# Editing an antibody Fv against Staphylococcus aureus glycerol-3-phosphate cytidylyltransferase

The target is glycerol-3-phosphate cytidylyltransferase from Staphylococcus aureus.

Target sequence (residues named without a prefix): MKRVITYGTYDLLHYGHIELLRRAREMGDYLIVALSTDEFNQIKHKKSYYDYEQRKMMLESIRYVDLVIPEKGWGQKEDDVEKFDVDVFVMGHDWEGEFDFLKDKCEVIYLKRTEGISTTKIKQELYGKDAK

Starting Fv (heavy chain H: and light chain L:, each numbered sequentially): VH: EVQLVQSGAEVKKPGSSVKVSCKASGGTFRNLYISWVRQAPGQGLEWMGAIIVKSGRTNYAQKFQGRVTITADESTSTAYMELSSLRSEDTAVYYCARMDYDEDAVIYWGQGTLVTVSS VL: NFMLTQPHSVSESPGKTVTISCTRSSGKIGLESVQWYQQRPGSAPTTVIYESDKRASGVPDRFSGSIDSSSNSASLTISGLKTEDEADYYCQSVDPITEYEVFGGGTKLTVL

Folding the sequences together gives this model.
């Protein structure tokens, strides 16, 4: 079994999220998504529209996702890779280089985002600038 | 309306402790992230630590580890910051600031509390 | 651990545009939210920008925040500068490793 892990908030799921998860799943046989808790988002000064349990339910409904675990802090990534015998660590390309310290434990891959889509852009197009 | 109201100015001797209160109104106190930041005269903002009220989880800047204690009392909707073993360089305005889980990610600041440490 | 570096002071005339930079010393800026605070003399800070580019309620649309990956910096831009904008401005972000809040050194904006 080739295990893949990726991390994120995954709020207001859109096509770009699904495409990222599909591509991550194709790199192995089992995809783990570590999903940011509301507490961790607070620490990061970040607010999601859906709470953790709602975002978890949505991710668990996606055919590409095999397991959802909580992301409670930055420092858990090395422990997660070891605990779950992760073969491939995947993040979006904006993170390029930031997780290279994991390369001695697993393959580290940065995926380019689907162009022209983000939760922020969708909100702006539906509600205009400064929409909350 | 979101507000943070802090206790009044204090004058302290070196070696003593100070406990600054920060009373929150508006929103739901349990859902707050409360941060403590100080500003020495003519200086910038310096983070001291924070608390997540719901869990009681605290985090302290390394400089203040062992001297600062941050607490929250849900029954009075009040957070506290206690700084011990005061020195003259601890003379500053102490601010509490909040982020409300139920609102956007905007930080709201208290009015500040001047703590003067002198012999 | 990283630092956020701001110019000590900037000045510009009313009606013009000013940009205040906030440069991150290590690691990539903008992966974590960047906040901008305004502090008038004798007053507490107030939030003008949160989540890197969103205006806090009541902040005029002439205030904007942005990220420049090539210079590893965030910017606060104030167009149509008014005398009431004269204040100290601080950027802030969270260090994901320590979970510490990191403040820039502050920039004194003078409107001449």

All structures and binding effects described here are predicted by computation, and none has been measured.

## Around target Q42, H45 and W74

The first design carries H:I107→Q, and the modelled interface improves slightly. This CDR-H3 position lies against target H45 with either side chain, and a polar amide may suit the histidine's surroundings a little better than a hydrocarbon. Nearby, H:A105 comes into contact with H45 as H:Y33 leaves it, and H:Y101 loses its hold on D38, so the contacts offer no single explanation. This design becomes the parent sequence, the one on which further edits are made.

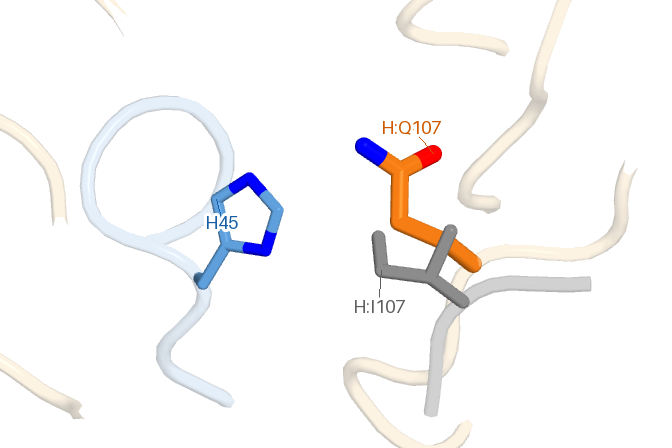
H:I107→Q beside target H45, with the old side chain in gray, the new one in orange and the target in blue. These views use one predicted model apiece and draw its polar contacts as dashes; the description keeps to bonds found in a majority of the models.

With L:E32→Q in CDR-L1, the modelled interaction is essentially unchanged. The glutamate only grazes K44 and W95, whereas the glutamine rests against W74. L:K28 also trades a hydrogen bond to the D94 backbone for a salt bridge with that residue. These shifts appear to offer no net benefit, and the parent sequence stays as it is.

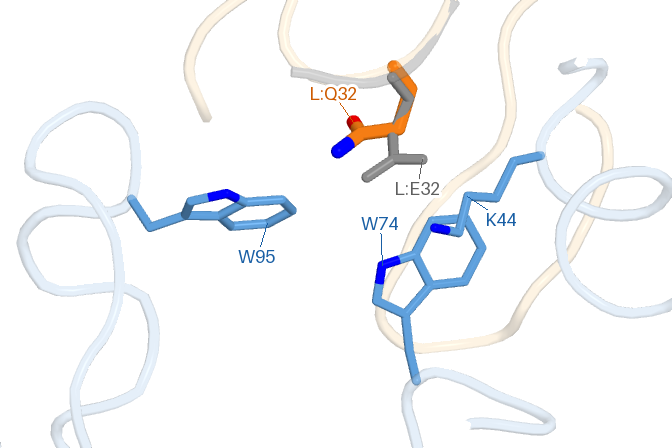
L:E32→Q with target K44, W74 and W95.

The next design pairs H:Y101→S with L:E101→D, and the modelled interface improves. In CDR-H3, serine keeps the contact that tyrosine had with Q42. In CDR-L3, the glutamate hardly reaches H45, but the shorter aspartate sits against it and forms a hydrogen bond. L:Q92 also gains a hydrogen bond to H45, and L:S33 to the K44 backbone. A better-placed polar network around the histidine is a plausible cause, although neither edit is tested alone. Both enter the parent sequence.

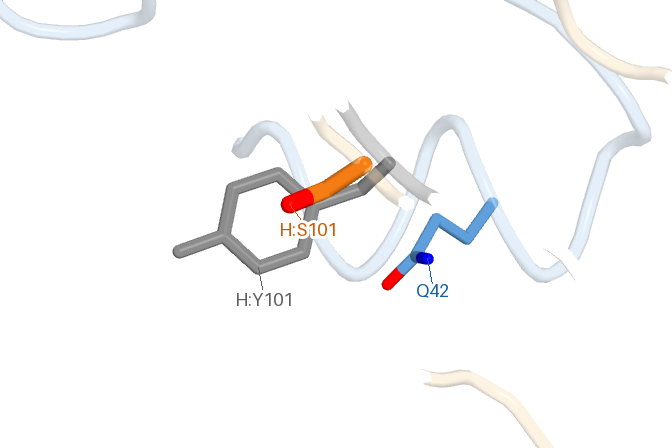
H:Y101→S next to target Q42.

L:E99→M makes the modelled interaction stronger. The glutamate at this CDR-L3 position touches I43 and W74; methionine keeps those neighbors and reaches F40 and K44 as well. H:I52 and H:N59 also close in on W74, while H:S101 leaves Q42 for a backbone hydrogen bond to K47 and H:Q107 comes away from H45. A flexible, nonpolar side chain probably suits this largely hydrophobic patch better than a carboxylate, which is costly to remove from water. The edit is carried forward.

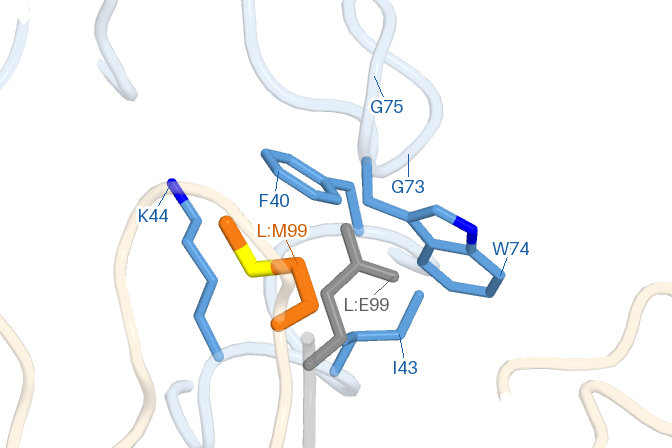
L:E99→M among target F40, I43, K44 and W74.

## The Q42–K47 segment and the D94–W95 patch

When L:V94→H is made in CDR-L3, the modelled interface deteriorates sharply. Valine fits against K44 and H45. Histidine instead lies against I43 and K44 and hydrogen-bonds to the I43 backbone, giving up H45. The salt bridges from H:K54 to E39 and from L:R24 to E98 also disappear. The larger, polar ring may not fit where the compact valine does, and the parent sequence keeps valine.

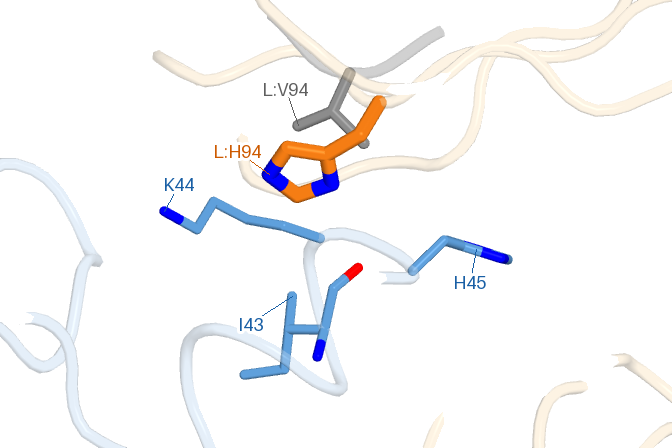
L:V94→H with target I43, K44 and H45.

L:L31→Y in CDR-L1 gives a much weaker modelled interaction. Tyrosine retains leucine's contacts with D94 and W95 and adds a hydrogen bond to the D94 backbone, so the local contacts do not explain the result. The losses lie on the heavy chain, where H:I52 and H:N59 leave W74 and H:K54 parts from E39. The added bulk may shift how the whole Fv sits. The edit is dropped.

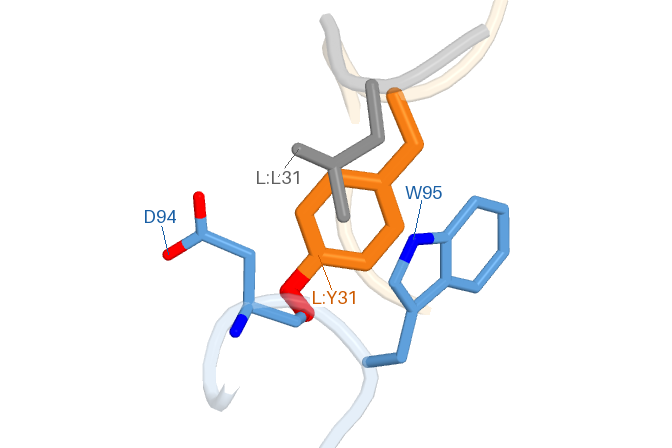
L:L31→Y against target D94 and W95.

The modelled interface deteriorates with H:A105→L in CDR-H3. Alanine touches H45 and K46, and leucine extends to Q42 and K47 as well. However, the hydrogen bonds from the H:S101 backbone to K47 and from L:S33 to the K44 backbone are lost, along with the H:K54 salt bridge. Leucine seems to gain its extra surface by disturbing the polar contacts along this segment, and alanine stays.

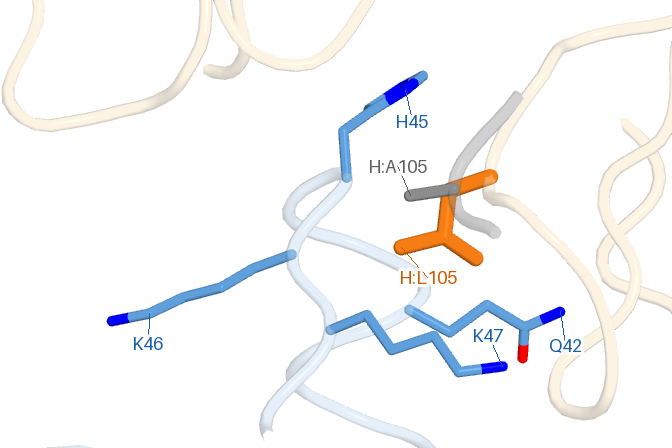
H:A105→L alongside target Q42, H45, K46 and K47.

A design combining H:M99→S and L:Q92→H makes the modelled interaction far weaker. In CDR-H3, serine preserves the backbone hydrogen bond to Q42 but loses methionine's side-chain contact with Q42 and H45. In CDR-L3, histidine touches H45 without the hydrogen bond that glutamine provides. Each edit takes something from the surroundings of H45, and their shares of the damage cannot be separated. Neither is kept.

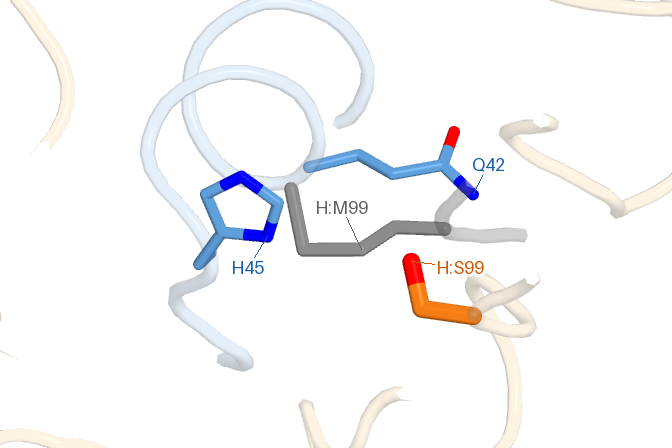
H:M99→S near target Q42 and H45.

After H:Y33→I in CDR-H1, the modelled interface deteriorates greatly. Isoleucine contacts Q42 and I43 just as tyrosine does, but the backbones of H:N31 and H:M99 both lose their hydrogen bonds to Q42, and H:K54 loses E39. The flat tyrosine ring may help position Q42 for its other partners in a way that a branched side chain cannot. The parent sequence is unchanged.

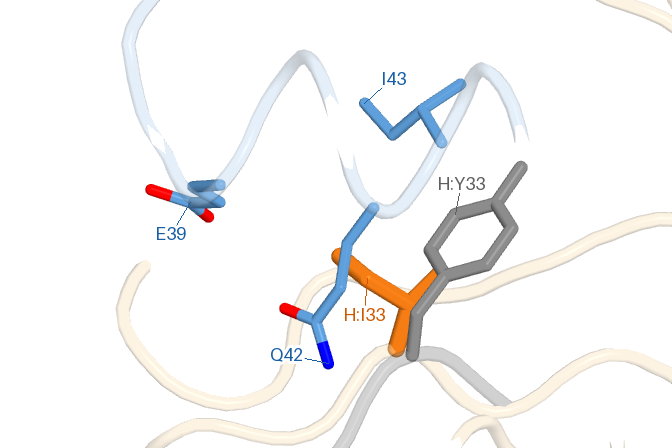
H:Y33→I with target E39, Q42 and I43.

## The W74 patch and the target's C-terminal tail

Together, H:Y33→W and L:M99→L leave the modelled interaction much weaker. Tryptophan keeps Q42 but exchanges I43 for H45. Leucine holds F40 and I43 while losing K44 and W74, and H:I52 and H:N59 come off W74 too. Uncovering this target tryptophan is a likely cost, though either edit could be responsible for the outcome. Both are discarded.

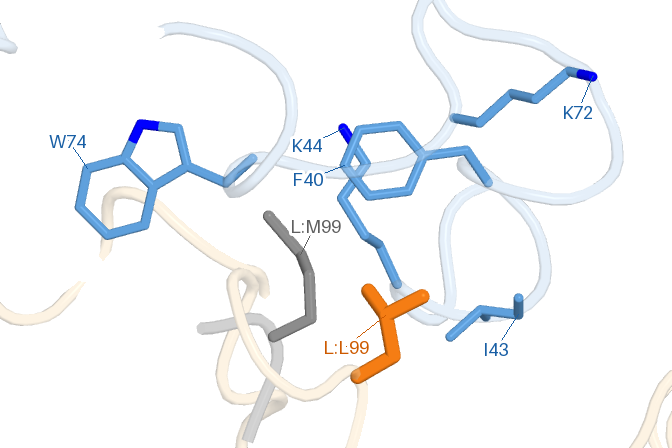
L:M99→L among target F40, I43, K44, K72 and W74.

H:N59→M in CDR-H2 weakens the modelled interaction. Asparagine lies against W74, whereas methionine contacts I43. The rest of the loop rearranges too: H:I52 moves from W74 to E39, and H:S55 and H:R57 engage E39 in place of H:K54. The new contacts apparently do not make up for those lost, and asparagine remains.

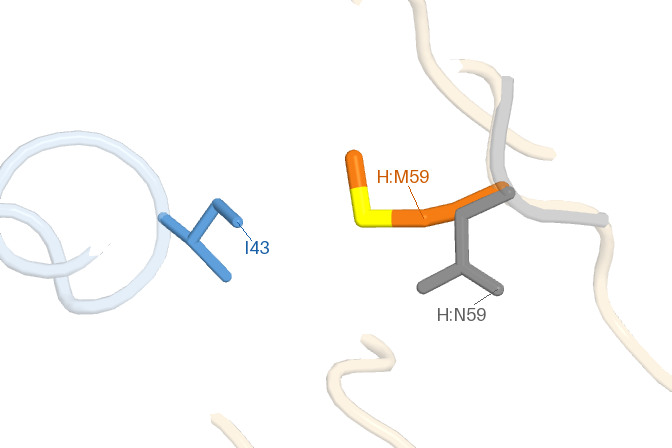
H:N59→M near target I43, with the old binder superimposed on the new pose.

With L:K54→Y in CDR-L2, the modelled interface deteriorates. The lysine has no consistent partner, while tyrosine reaches the target's tail, touching K129 and D130 and hydrogen-bonding to the A131 backbone. Meanwhile H:I52 leaves W74, and the salt bridges from H:K54 to E39 and from L:R24 to E98 break. Engaging the tail may draw the Fv away from more useful contacts. The edit is not retained.

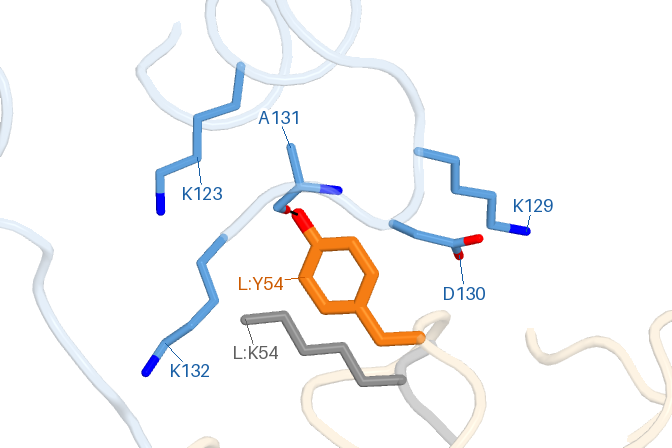
L:K54→Y with target K123, K129, D130, A131 and K132.

## Contacts at H45, D94 and W74

H:M99→Q leaves the modelled interface about where it was. Glutamine keeps methionine's backbone hydrogen bond and contact with Q42, and adds hydrogen bonds to the Q42 backbone and to H45. H:Q107 also bonds to H45, but L:Q35 stops doing so and H:A105 loses touch with it. This looks like an even trade, suggesting that a side chain of similar length can serve here whether polar or nonpolar. The parent sequence keeps methionine.

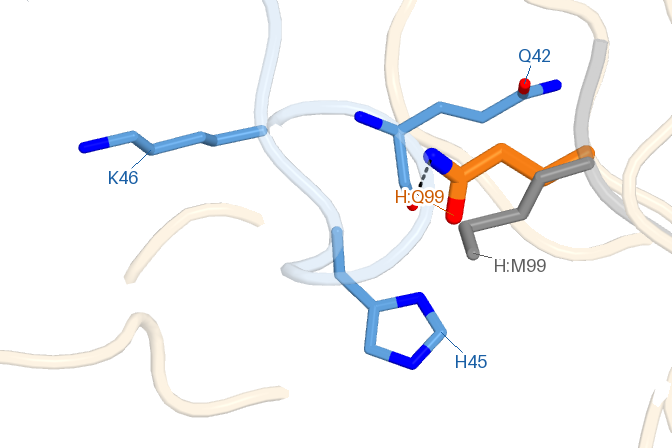
H:M99→Q beside target Q42, H45 and K46.

The modelled interaction holds steady with L:K28→R in CDR-L1. Arginine reproduces both lysine's contact and its salt bridge with D94. Either long, positive side chain seems adequate opposite this aspartate, and lysine stays.

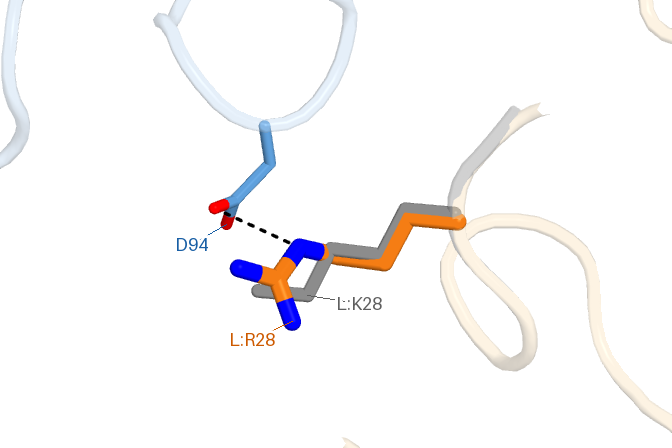
L:K28→R opposite target D94.

In the design carrying H:N59→V, the modelled interaction gets weaker. Valine loses asparagine's contact with W74 and finds no lasting replacement, while H:I52 also leaves W74 and H:R57 takes over E39 from H:K54. Since methionine likewise gives up W74, the shape or polarity of asparagine probably counts for more here than hydrophobicity. The edit is set aside.

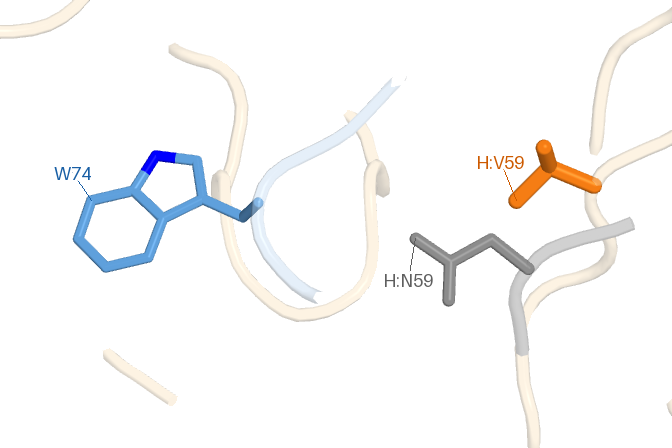
H:N59→V with target W74.

Combining L:K28→W with L:M99→I makes the modelled interface deteriorate severely. Tryptophan still touches D94 but has no charge to pair with it. Isoleucine, like leucine earlier, contacts F40 and I43 and misses K44 and W74. The H:K54 and L:R24 salt bridges go as well. Both edits have a plausible cost, which this design cannot apportion, and neither enters the parent sequence.

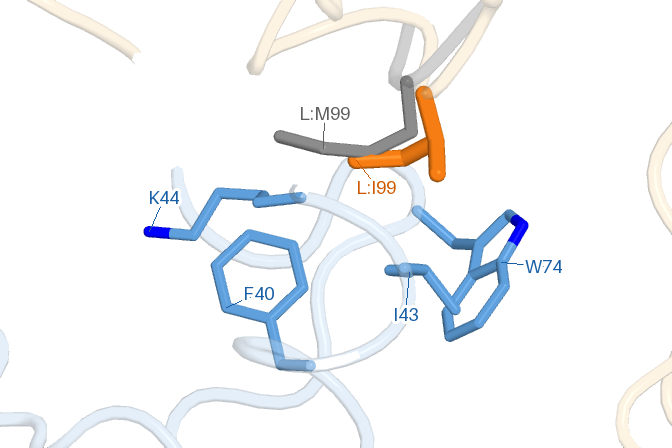
L:M99→I among target F40, I43, K44 and W74.

## The rim of the interface

L:D53→S in CDR-L2 makes no appreciable difference to the modelled interaction. Neither residue is in regular contact with the target, and the accompanying loss of the hydrogen bond between L:Q35 and H45 appears to be tolerated. Aspartate is retained.

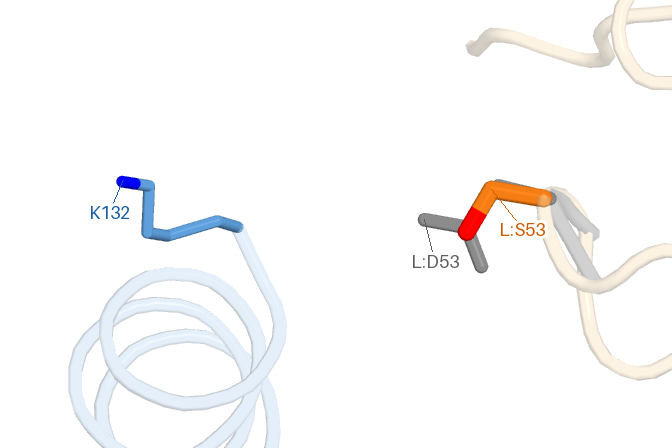
L:D53→S with target K132.

With H:T58→V in CDR-H2, the modelled interaction becomes far weaker. Both side chains only brush W74, so direct contact does not account for the change. Elsewhere H:I52 leaves W74, H:K54 loses E39 and L:Q35 loses its bond to H45. Valine has nearly the shape of threonine but lacks the hydroxyl, which may help support the loop's conformation. The parent sequence keeps threonine.

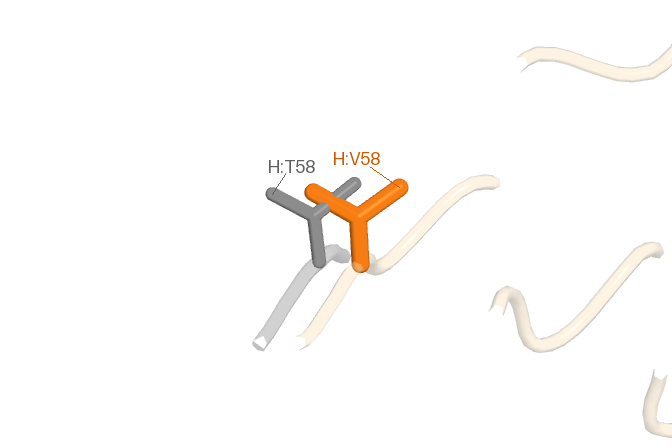
H:T58→V, with no target residue near enough to be drawn.

H:D100→Q in CDR-H3 leaves the modelled interface roughly level with that of the parent sequence. Aspartate has only a glancing contact with Q42, and glutamine has no stable partner. Gains by H:Y33 and H:D104 seem to offset the backbone hydrogen bonds lost by H:M99 and H:S101. The edit is not carried forward.

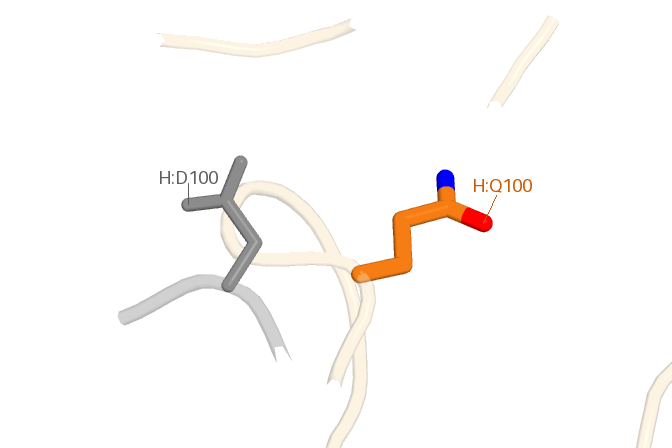
H:D100→Q, with the old binder superimposed on the new pose and no target residue close enough to show.

## The interface as a whole

The best design carries H:Y101→S, H:I107→Q, L:E99→M and L:E101→D. Its modelled interaction is far stronger than that of the starting Fv, and its interface is predicted with confidence.

Final sequence: VH: EVQLVQSGAEVKKPGSSVKVSCKASGGTFRNLYISWVRQAPGQGLEWMGAIIVKSGRTNYAQKFQGRVTITADESTSTAYMELSSLRSEDTAVYYCARMDSDEDAVQYWGQGTLVTVSS VL: NFMLTQPHSVSESPGKTVTISCTRSSGKIGLESVQWYQQRPGSAPTTVIYESDKRASGVPDRFSGSIDSSSNSASLTISGLKTEDEADYYCQSVDPITMYDVFGGGTKLTVL

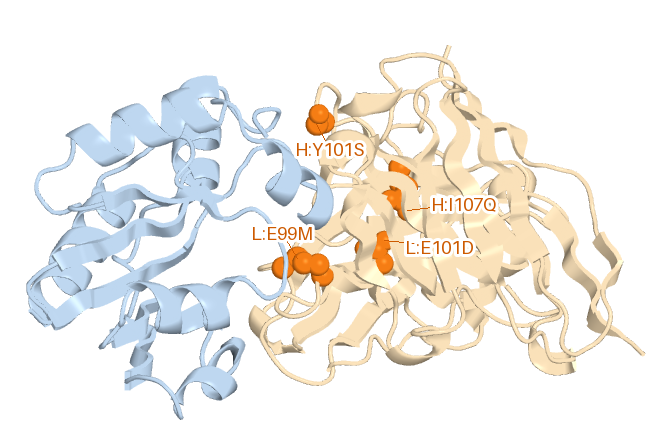
The whole final complex, with the target in pale blue, the binder in pale orange and the side chains that differ from the start as orange spheres.

The predictions favor a binder that surrounds target H45 with well-placed polar groups and modestly sized nonpolar ones. L:D101, L:Q92 and L:Q35 supply the hydrogen bonds, while L:V94 and H:A105 do better than the larger residues tried in their place. Toward Q42, the models accept either methionine or glutamine at H:99 and prefer tyrosine to isoleucine at H:33.

At the patch formed by F40, I43, K44 and W74, they favor a long, unbranched, nonpolar side chain at L:99. Methionine spans the patch, whereas leucine and isoleucine, each tried only alongside another edit, cover just part of it. Beside W74, H:N59 and H:T58 are best left alone. Acidic target residues are met by positive side chains: lysine or arginine at L:28 for D94, L:R24 for E98 and H:K54 for E39. That last salt bridge is lost in every design that deteriorates, although it may mark a favorable pose rather than cause one.

The predictions argue against extra bulk at L:31, L:94 and H:105, and against reaching for the target's tail with tyrosine at L:54. Each of those edits makes a new local contact while established ones are lost elsewhere, and each weakens the modelled interaction.